Researcher: The target is a CARD domain-containing protein from Percomorphaceae, possibly just one domain of it: MDKLNSVRRQFIKGVTEPVLNQLLDKLLECKIINDEEMESAKVRNTDKARDVIDTVRKKGAKASSVLIAALCEVDPCLFRELRLR

The starting binder is a nanobody, numbered sequentially along its chain: QVQLQESGGGLVQAGGSLRLSCAASGSFDGINYADWDRQAPGKQRELVATIISNGETFYADSVKGRFTISRDNAKNTVYLQMNSLKPEDTAVYYCNALFRLSPTDYGEYWGQGTQVTVSS

The two are predicted to dock like this:
């Protein structure tokens, strides 16, 4: 949980929509989010990156680990930038 | 489920070298990434080096060019080669890693730490 809090701003600034969609797919696959949460994230007209990282942070350390693992696989460059924190 | 065990720490003169090992044991499909962190007395814990599953490596500016992280997948072991050691490298060094326990399950584990002391 605390790991994502420290990188929240950089994640929101740095994640692209294609990467965010891939992260959402992995979160759904790993059952961190359900179908309704997936639909809510996709139809929001606000900053989706902020909503995703805050949702994952509130679901606990295991959820955070899934997001981090997915980011490492999908966007290693952003992962590298976040680890410098 | 998973255990990480560091080894290779000790006392070394400035300018010398040490190689740290972090052996992983237990049940897992793979390592998503592995880190070496360090913490000197009275200081905050800092990230030193990372290796990710595709083999890319990242380093803190303070150790870049002197330290090398690597892994041996057959032995499930992560290494930190530390060259040109300085007294300011004195710290407890910790290994941690994010493991893929199954295709949809991940877990983070930490070792106990190994002391590195660099004397003048």
């Amino acid at each position: 949980m605390d790991k994502l809090n420290s990188v929240r701003r950089q994640f929101i600034k740095g994640v692209t929509e294609p990467v965010l969609n891939q992260l959402l797919d992995k979160l759904l696959e790993c059952k961190i989010i359900n179908d309704e949460e997936m639909e809510s994230a996709k139809v929001r007209n606000t900053d989706k990156a902020r909503d995703v990282i805050d949702t994952v942070r509130k679901k606990g350390a295991k959820a955070s680990s899934v997001l981090i693992a997915a980011l490492c696989e999908v966007d290693p460059c952003l992962f590298r930038e976040l680890r410098l924190r | 489920q998973v255990q990480l065990q560091e080894s290779g720490g000790g006392l070394v003169q400035a300018g010398g070298s040490l190689r740290l090992s972090c052996a992983a044991s237990g049940s897992f499909d793979g390592i998503n990434y592995a880190d070496w962190d360090r913490q000197a007395p009275g200081k905050q814990r800092e990230l030193v080096a990372t290796i990710i599953s595709n083999g890319e490596t990242f380093y803190a500016d303070s150790v870049k060019g002197r330290f090398t992280i690597s892994r041996d997948n057959a032995k499930n072991t992560v290494y930190l080669q530390m060259n040109s050691l300085k007294p300011e490298d004195t710290a407890v060094y910790y290994c941690n890693a994010l493991f893929r326990l199954s295709p949809t399950d991940y877990g983070e584990y930490w070792g106990q730490g190994t002391q590195v002391t660099v004397s003048s």

Where does it sit?

Modeller: Mostly against helices. Its CDR1 and CDR2 cover target Ile68, Ala69, Cys72 and Phe79, while CDR3 reaches target Lys3, Lys26 and Lys62. All structures and outcomes here are computed, not measured. Each candidate edits the template, the best binder so far.

Researcher: How does Tyr33Asn/Ile52Phe/Tyr106Leu/Glu108Asp affect the bound state?

Modeller: It is predicted to be greatly destabilised, with no reliable pose. The template's Tyr33 lies against target Ile68 and Phe79, and its Tyr106 against target Lys26, Val66 and Ala69. Losing both rings may strip away too much packing.

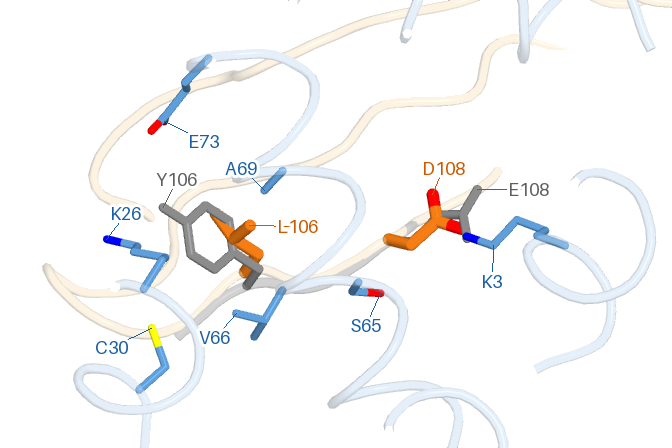
Tyr106Leu/Glu108Asp overlaid on the template's pose near target Lys3, Lys26 and Val66, with old side chains gray, new ones orange and target residues blue. The close-ups each come from a single predicted structure, whose polar contacts are dashed; the discussion ignores those that don't recur across predictions.

Researcher: Any binding penalty from Asn32Phe/Asp105Ala?

Modeller: Yes, a large predicted one, and the pose is uncertain. In the template, Asn32 hydrogen-bonds to target Glu73 and the Ala69 backbone, and Asp105 forms a salt bridge with target Lys62. Neither replacement side chain can do that.

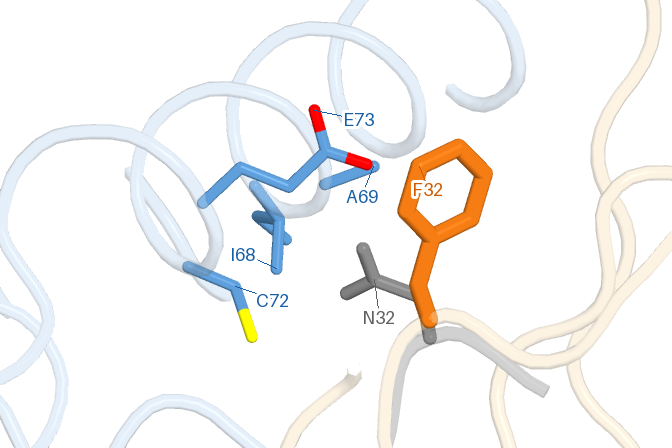
Asn32Phe near target Ala69, Cys72 and Glu73.

Researcher: What does Thr50Tyr/Phe58Leu/Leu98Ile/Tyr106Gln do to the strength of the complex?

Modeller: It sharply weakens the modelled complex, leaving no dependable pose. The rings contacting target Arg80 and Val66 both go, and tyrosine may crowd a spot where binder Thr50 only grazes target Phe79.

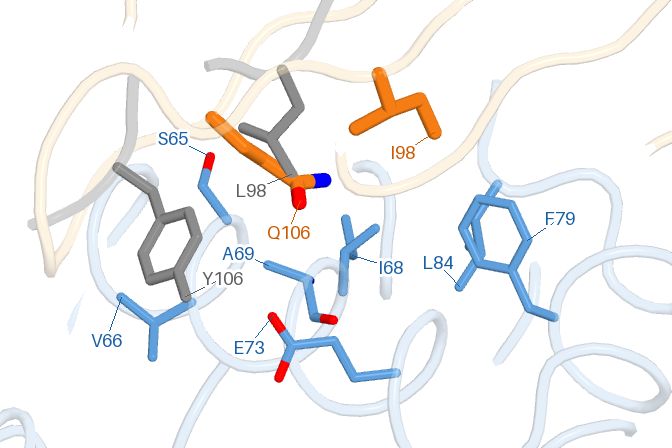
Tyr106Gln/Leu98Ile near target Val66, Ile68 and Ala69.

Researcher: Is Asn32Arg/Thr50Ile/Ile52Leu/Pro103Ser a gain in affinity?

Modeller: No, predicted affinity falls. The placement is unclear, but arginine may be too long for binder Asn32's hydrogen bonds, and leucine branches differently from binder Ile52, which rests on target Cys72 and Phe79.

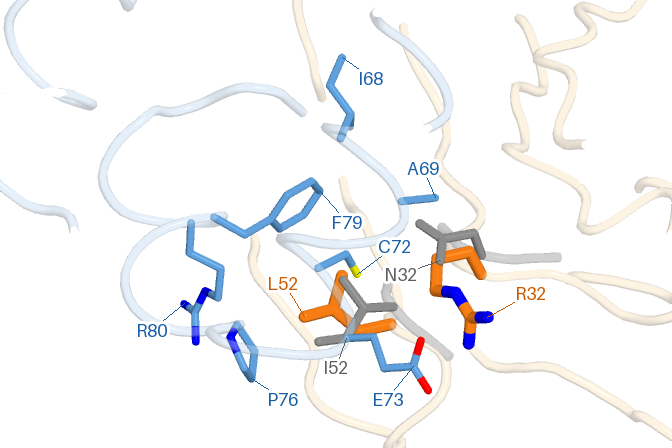
Asn32Arg/Ile52Leu near target Cys72, Glu73 and Phe79.

Researcher: How would you characterise the bound state with Asp29Leu/Tyr33Phe/Asp35Asn/Glu108Pro?

Modeller: Stabilised in the prediction, so this becomes the template. In CDR1, Phe33 keeps target Ile68 and Phe79 and adds Cys72, Asn35 brushes target Leu84 and Arg85, and Leu29 makes no lasting contact. Framework Asp37 gains a salt bridge to target Arg85, although the bridge to target Lys3 and a backbone hydrogen bond to target Lys26 disappear. Dropping the hydroxyl may suit this nonpolar patch, but no edit can be credited alone.

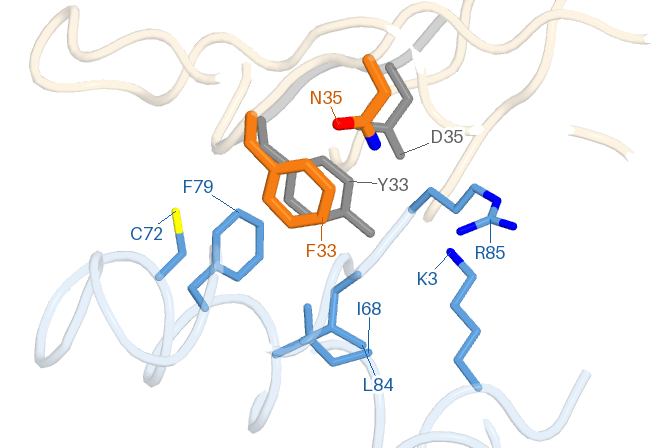
Tyr33Phe/Asp35Asn near target Ile68, Cys72, Phe79 and Arg85.

Researcher: Does Phe33Asn/Ile52Leu/Phe58Leu/Arg100Ile carry a binding penalty?

Modeller: A heavy one is predicted, with no trustworthy pose. Removing binder Arg100 should ease repulsion from target Lys26, but small, polar asparagine is probably a poor substitute for the ring against target Ile68 and Phe79.

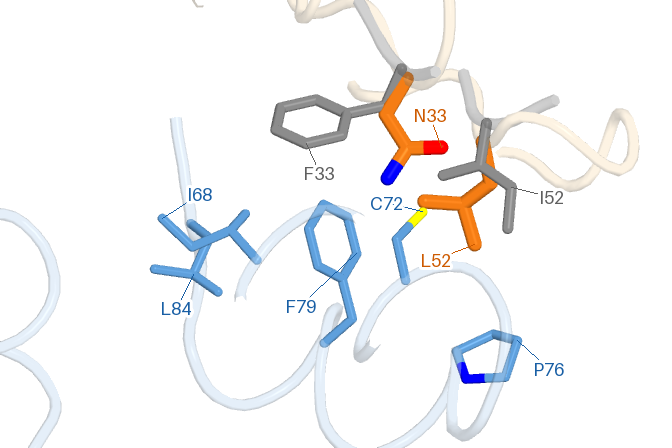
Phe33Asn/Ile52Leu overlaid on the template's pose near target Ile68, Cys72 and Phe79.

Researcher: How strong is the complex with Leu29Ser/Asn32Phe/Phe33Tyr/Ile52Leu?

Modeller: Much weaker, by prediction, and its arrangement is unresolved. The starting design accommodates Tyr33, so I suspect the loss of binder Asn32's hydrogen bond to target Glu73, or the reshaping of binder position 52.

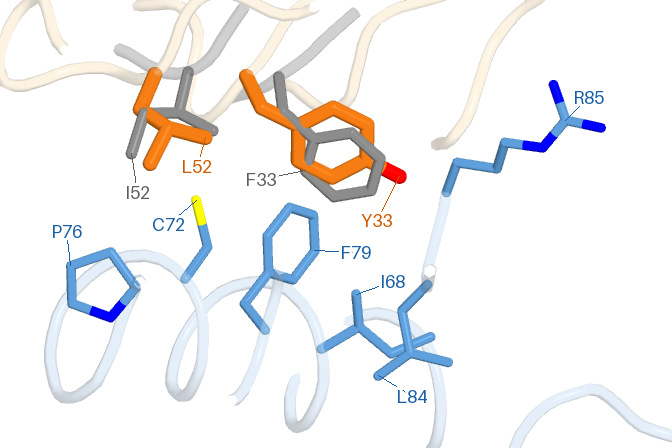
Phe33Tyr/Ile52Leu near target Cys72, Pro76 and Phe79.

Researcher: Does Ile52Trp/Gly107Gln raise affinity?

Modeller: No, computed affinity drops steeply, and no convincing pose emerges. Binder Ile52 fits against target Cys72, Pro76 and Phe79, where tryptophan may be too bulky. Glutamine also adds a side chain where CDR3 skims target Ser65.

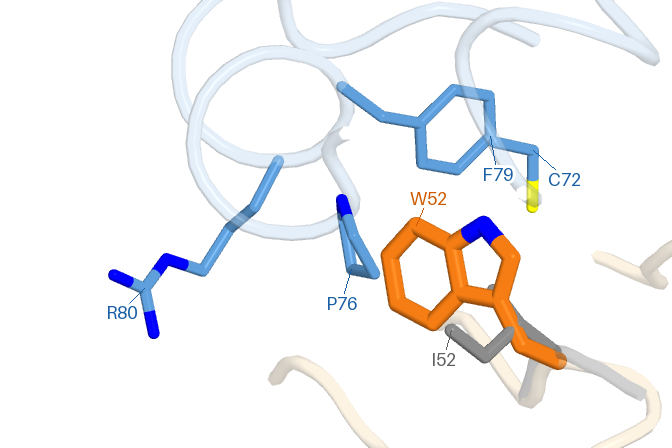
Ile52Trp overlaid on the template's pose near target Cys72, Pro76 and Phe79.

Researcher: What is the impact of Leu98Met/Asp105Glu on the bound state?

Modeller: It is predicted to be stabilised, and both CDR3 edits join the template. Flexible Met98 lies against target Ser65 and Ile68, whereas leucine contacted Ala69. Asp105 only brushes target Lys62 in the outgoing template, and Glu105 restores the salt bridge, plausibly through its extra reach. Binder Tyr106 also gains packing and a hydrogen bond with target Lys26.

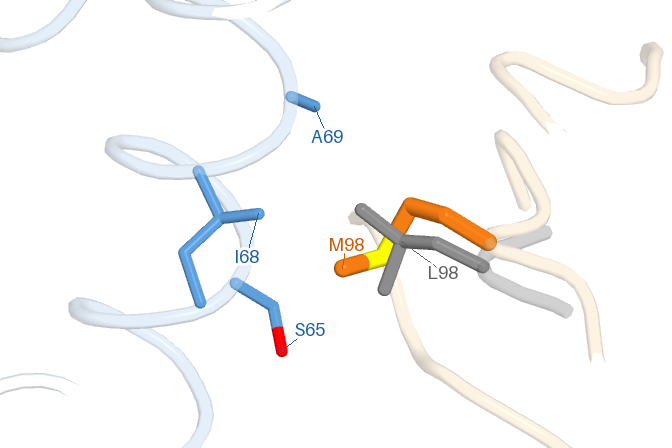
Leu98Met near target Ser65, Ile68 and Ala69.

Researcher: Is there a binding cost to Phe33Leu/Asn35Val?

Modeller: Yes, a large predicted cost, with no credible pose. Binder Phe33 now spans target Ile68, Cys72, Phe79 and Arg85. Leucine is also nonpolar, but may not cover that breadth, and valine removes a polar group beside target Arg85.

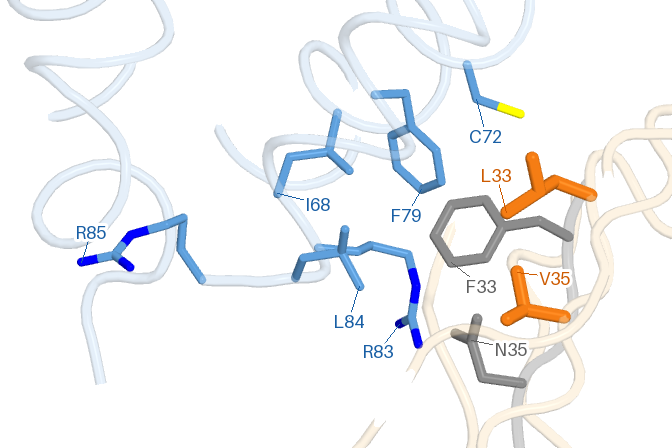
Phe33Leu/Asn35Val near target Ile68, Phe79 and Arg85.

Researcher: What happens to the complex with Phe58Leu/Asn96Leu?

Modeller: It is expected to weaken. Binder Leu58 keeps target Arg80 and adds Arg83, but position 96 loses its light touch on target Arg85, and binder Asp37 stops packing there. With contacts both gained and lost, the cause is unclear.

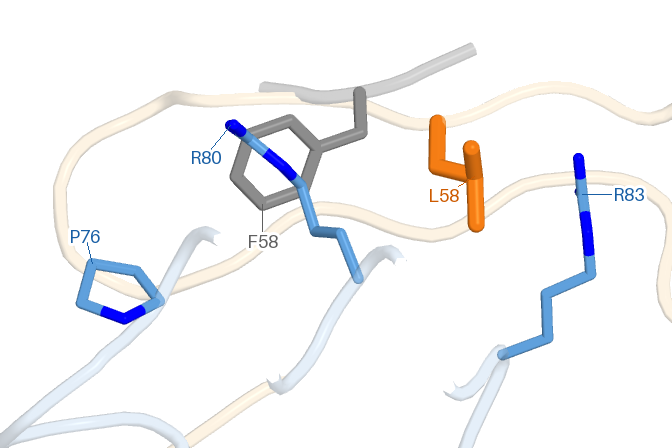
Phe58Leu near target Pro76, Arg80 and Arg83.

Researcher: Do we gain affinity from Asn35Asp/Met98Leu?

Modeller: No, these reversions reduce predicted affinity. Binder Asp35 settles against target Arg85 without a salt bridge, while Asp37 loses its packing there. Binder Leu98 trades target Ser65 for Ala69. Either shift could be responsible.

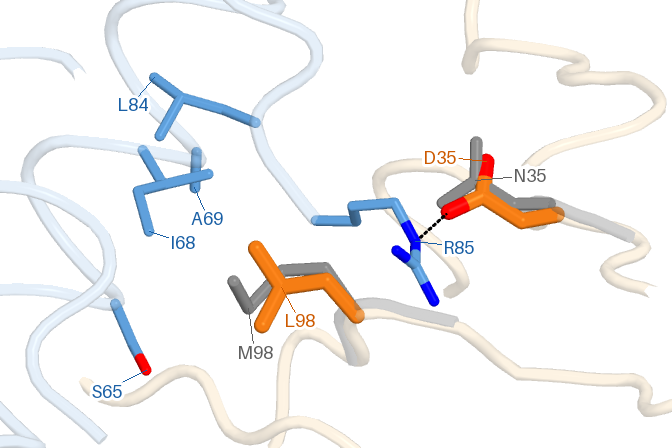
Met98Leu/Asn35Asp near target Ser65, Ile68, Ala69 and Arg85.

Researcher: How does the bound state respond to Arg100Gln/Thr104Leu/Tyr106Ser/Gly107Leu?

Modeller: It is destabilised in the model. The like-charge pairing with target Lys26 goes, and the new leucines reach target Lys31 and Lys62. But binder Ser106 loses Lys26 and merely grazes the helix tyrosine covered, which probably outweighs those gains. Binder Asn32's hydrogen bond to target Glu73 also disappears.

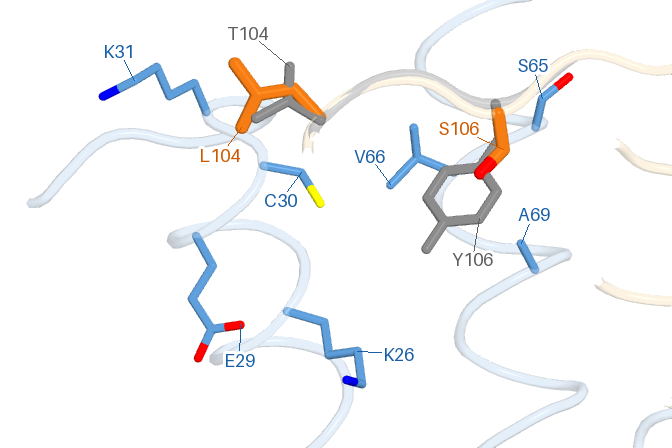
Tyr106Ser/Thr104Leu near target Lys26, Cys30, Lys31 and Val66.

Researcher: Any penalty from Phe33Met/Thr104Tyr/Gly107Leu/Pro108Ala?

Modeller: Yes, a severe predicted penalty, with the placement undetermined. Methionine lacks the flat face that meets target Ile68 and Phe79. Replacing glycine and proline could also reshape CDR3 beside target Ser65.

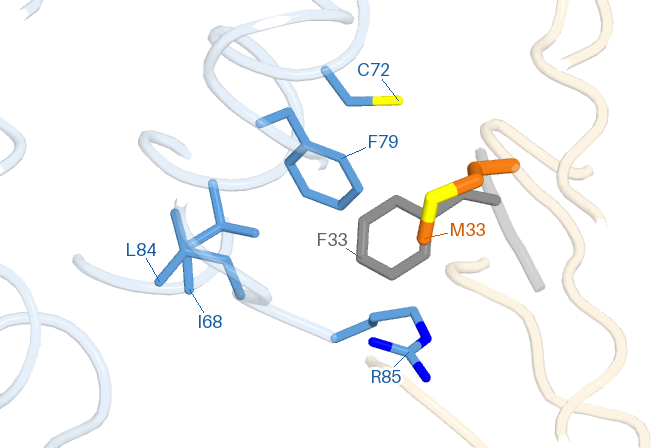
Phe33Met near target Ile68, Cys72 and Phe79.

Researcher: What does Ile52Tyr/Tyr59Phe do to the complex?

Modeller: It weakens it, according to the prediction. Binder Tyr52 gains a hydrogen bond to target Arg80 but leaves Pro76, and binder Phe59 no longer brushes Arg80. Framework Asp37 and Leu47 lose packing on target Arg85 and Arg83, suggesting that the larger ring shifts the binder.

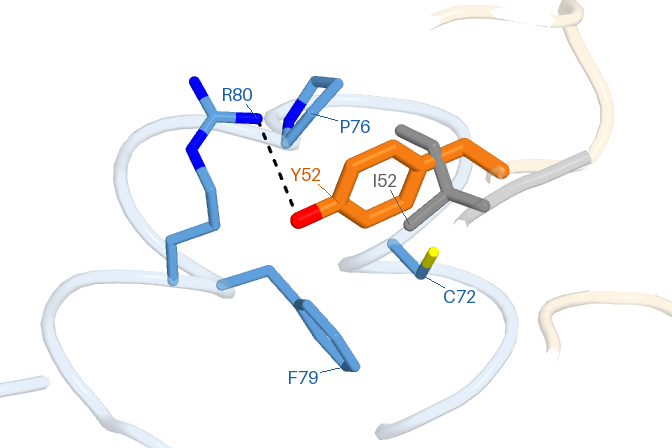
Ile52Tyr near target Cys72, Pro76, Phe79 and Arg80.

Researcher: Does Phe58Tyr/Pro108Lys improve affinity?

Modeller: No, predicted affinity falls sharply. Binder Tyr58 retains target Arg80. Binder Lys108 reaches target Arg85 and hydrogen-bonds to its backbone, but the Glu105 salt bridge to target Lys62 is lost. The lysine may pull CDR3 out of position.

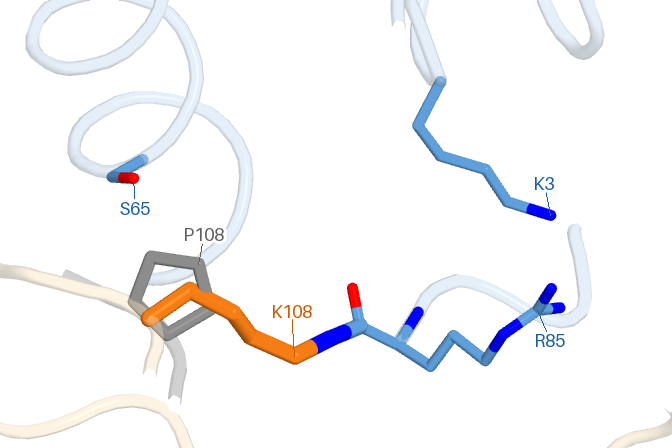
Pro108Lys near target Lys3, Ser65 and Arg85.

Researcher: Which design is best overall?

Modeller: The one carrying Asp29Leu/Tyr33Phe/Asp35Asn/Leu98Met/Asp105Glu/Glu108Pro. It is predicted to bind far better than the start, with moderate confidence in the interface: QVQLQESGGGLVQAGGSLRLSCAASGSFLGINFANWDRQAPGKQRELVATIISNGETFYADSVKGRFTISRDNAKNTVYLQMNSLKPEDTAVYYCNAMFRLSPTEYGPYWGQGTQVTVSS

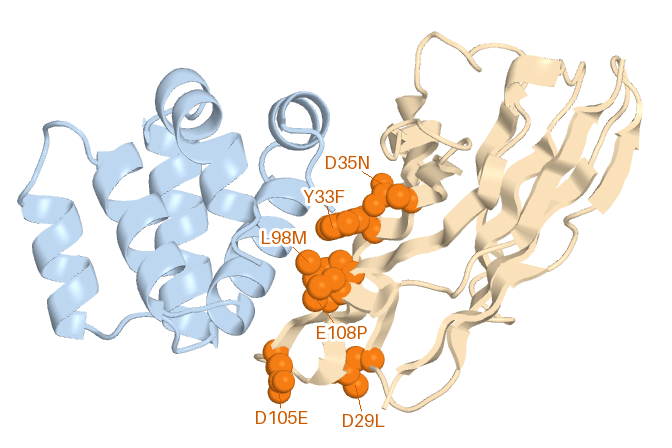
The final complex, with target pale blue, binder pale orange and side chains changed from the start as orange spheres.

Researcher: So what does this target want from a binder?

Modeller: The predictions favor close nonpolar packing on target Ile68, Cys72, Pro76 and Phe79, supplied by a ring at binder position 33, a compact isoleucine at 52 and a flexible methionine at 98. Binder Tyr106 covers target Val66 and Ala69 and hydrogen-bonds to Lys26, while binder Phe58 meets target Arg80. Around these, they favor matched polar partners: binder Asn32 for target Glu73, binder Asp37 for target Arg85 and binder Glu105 for target Lys62.

They disfavor losing the rings at binder positions 33, 58 or 106, adding bulk at 32, 52 or 107, and lysine at 108. Since every candidate combines edits, each preference is an inference.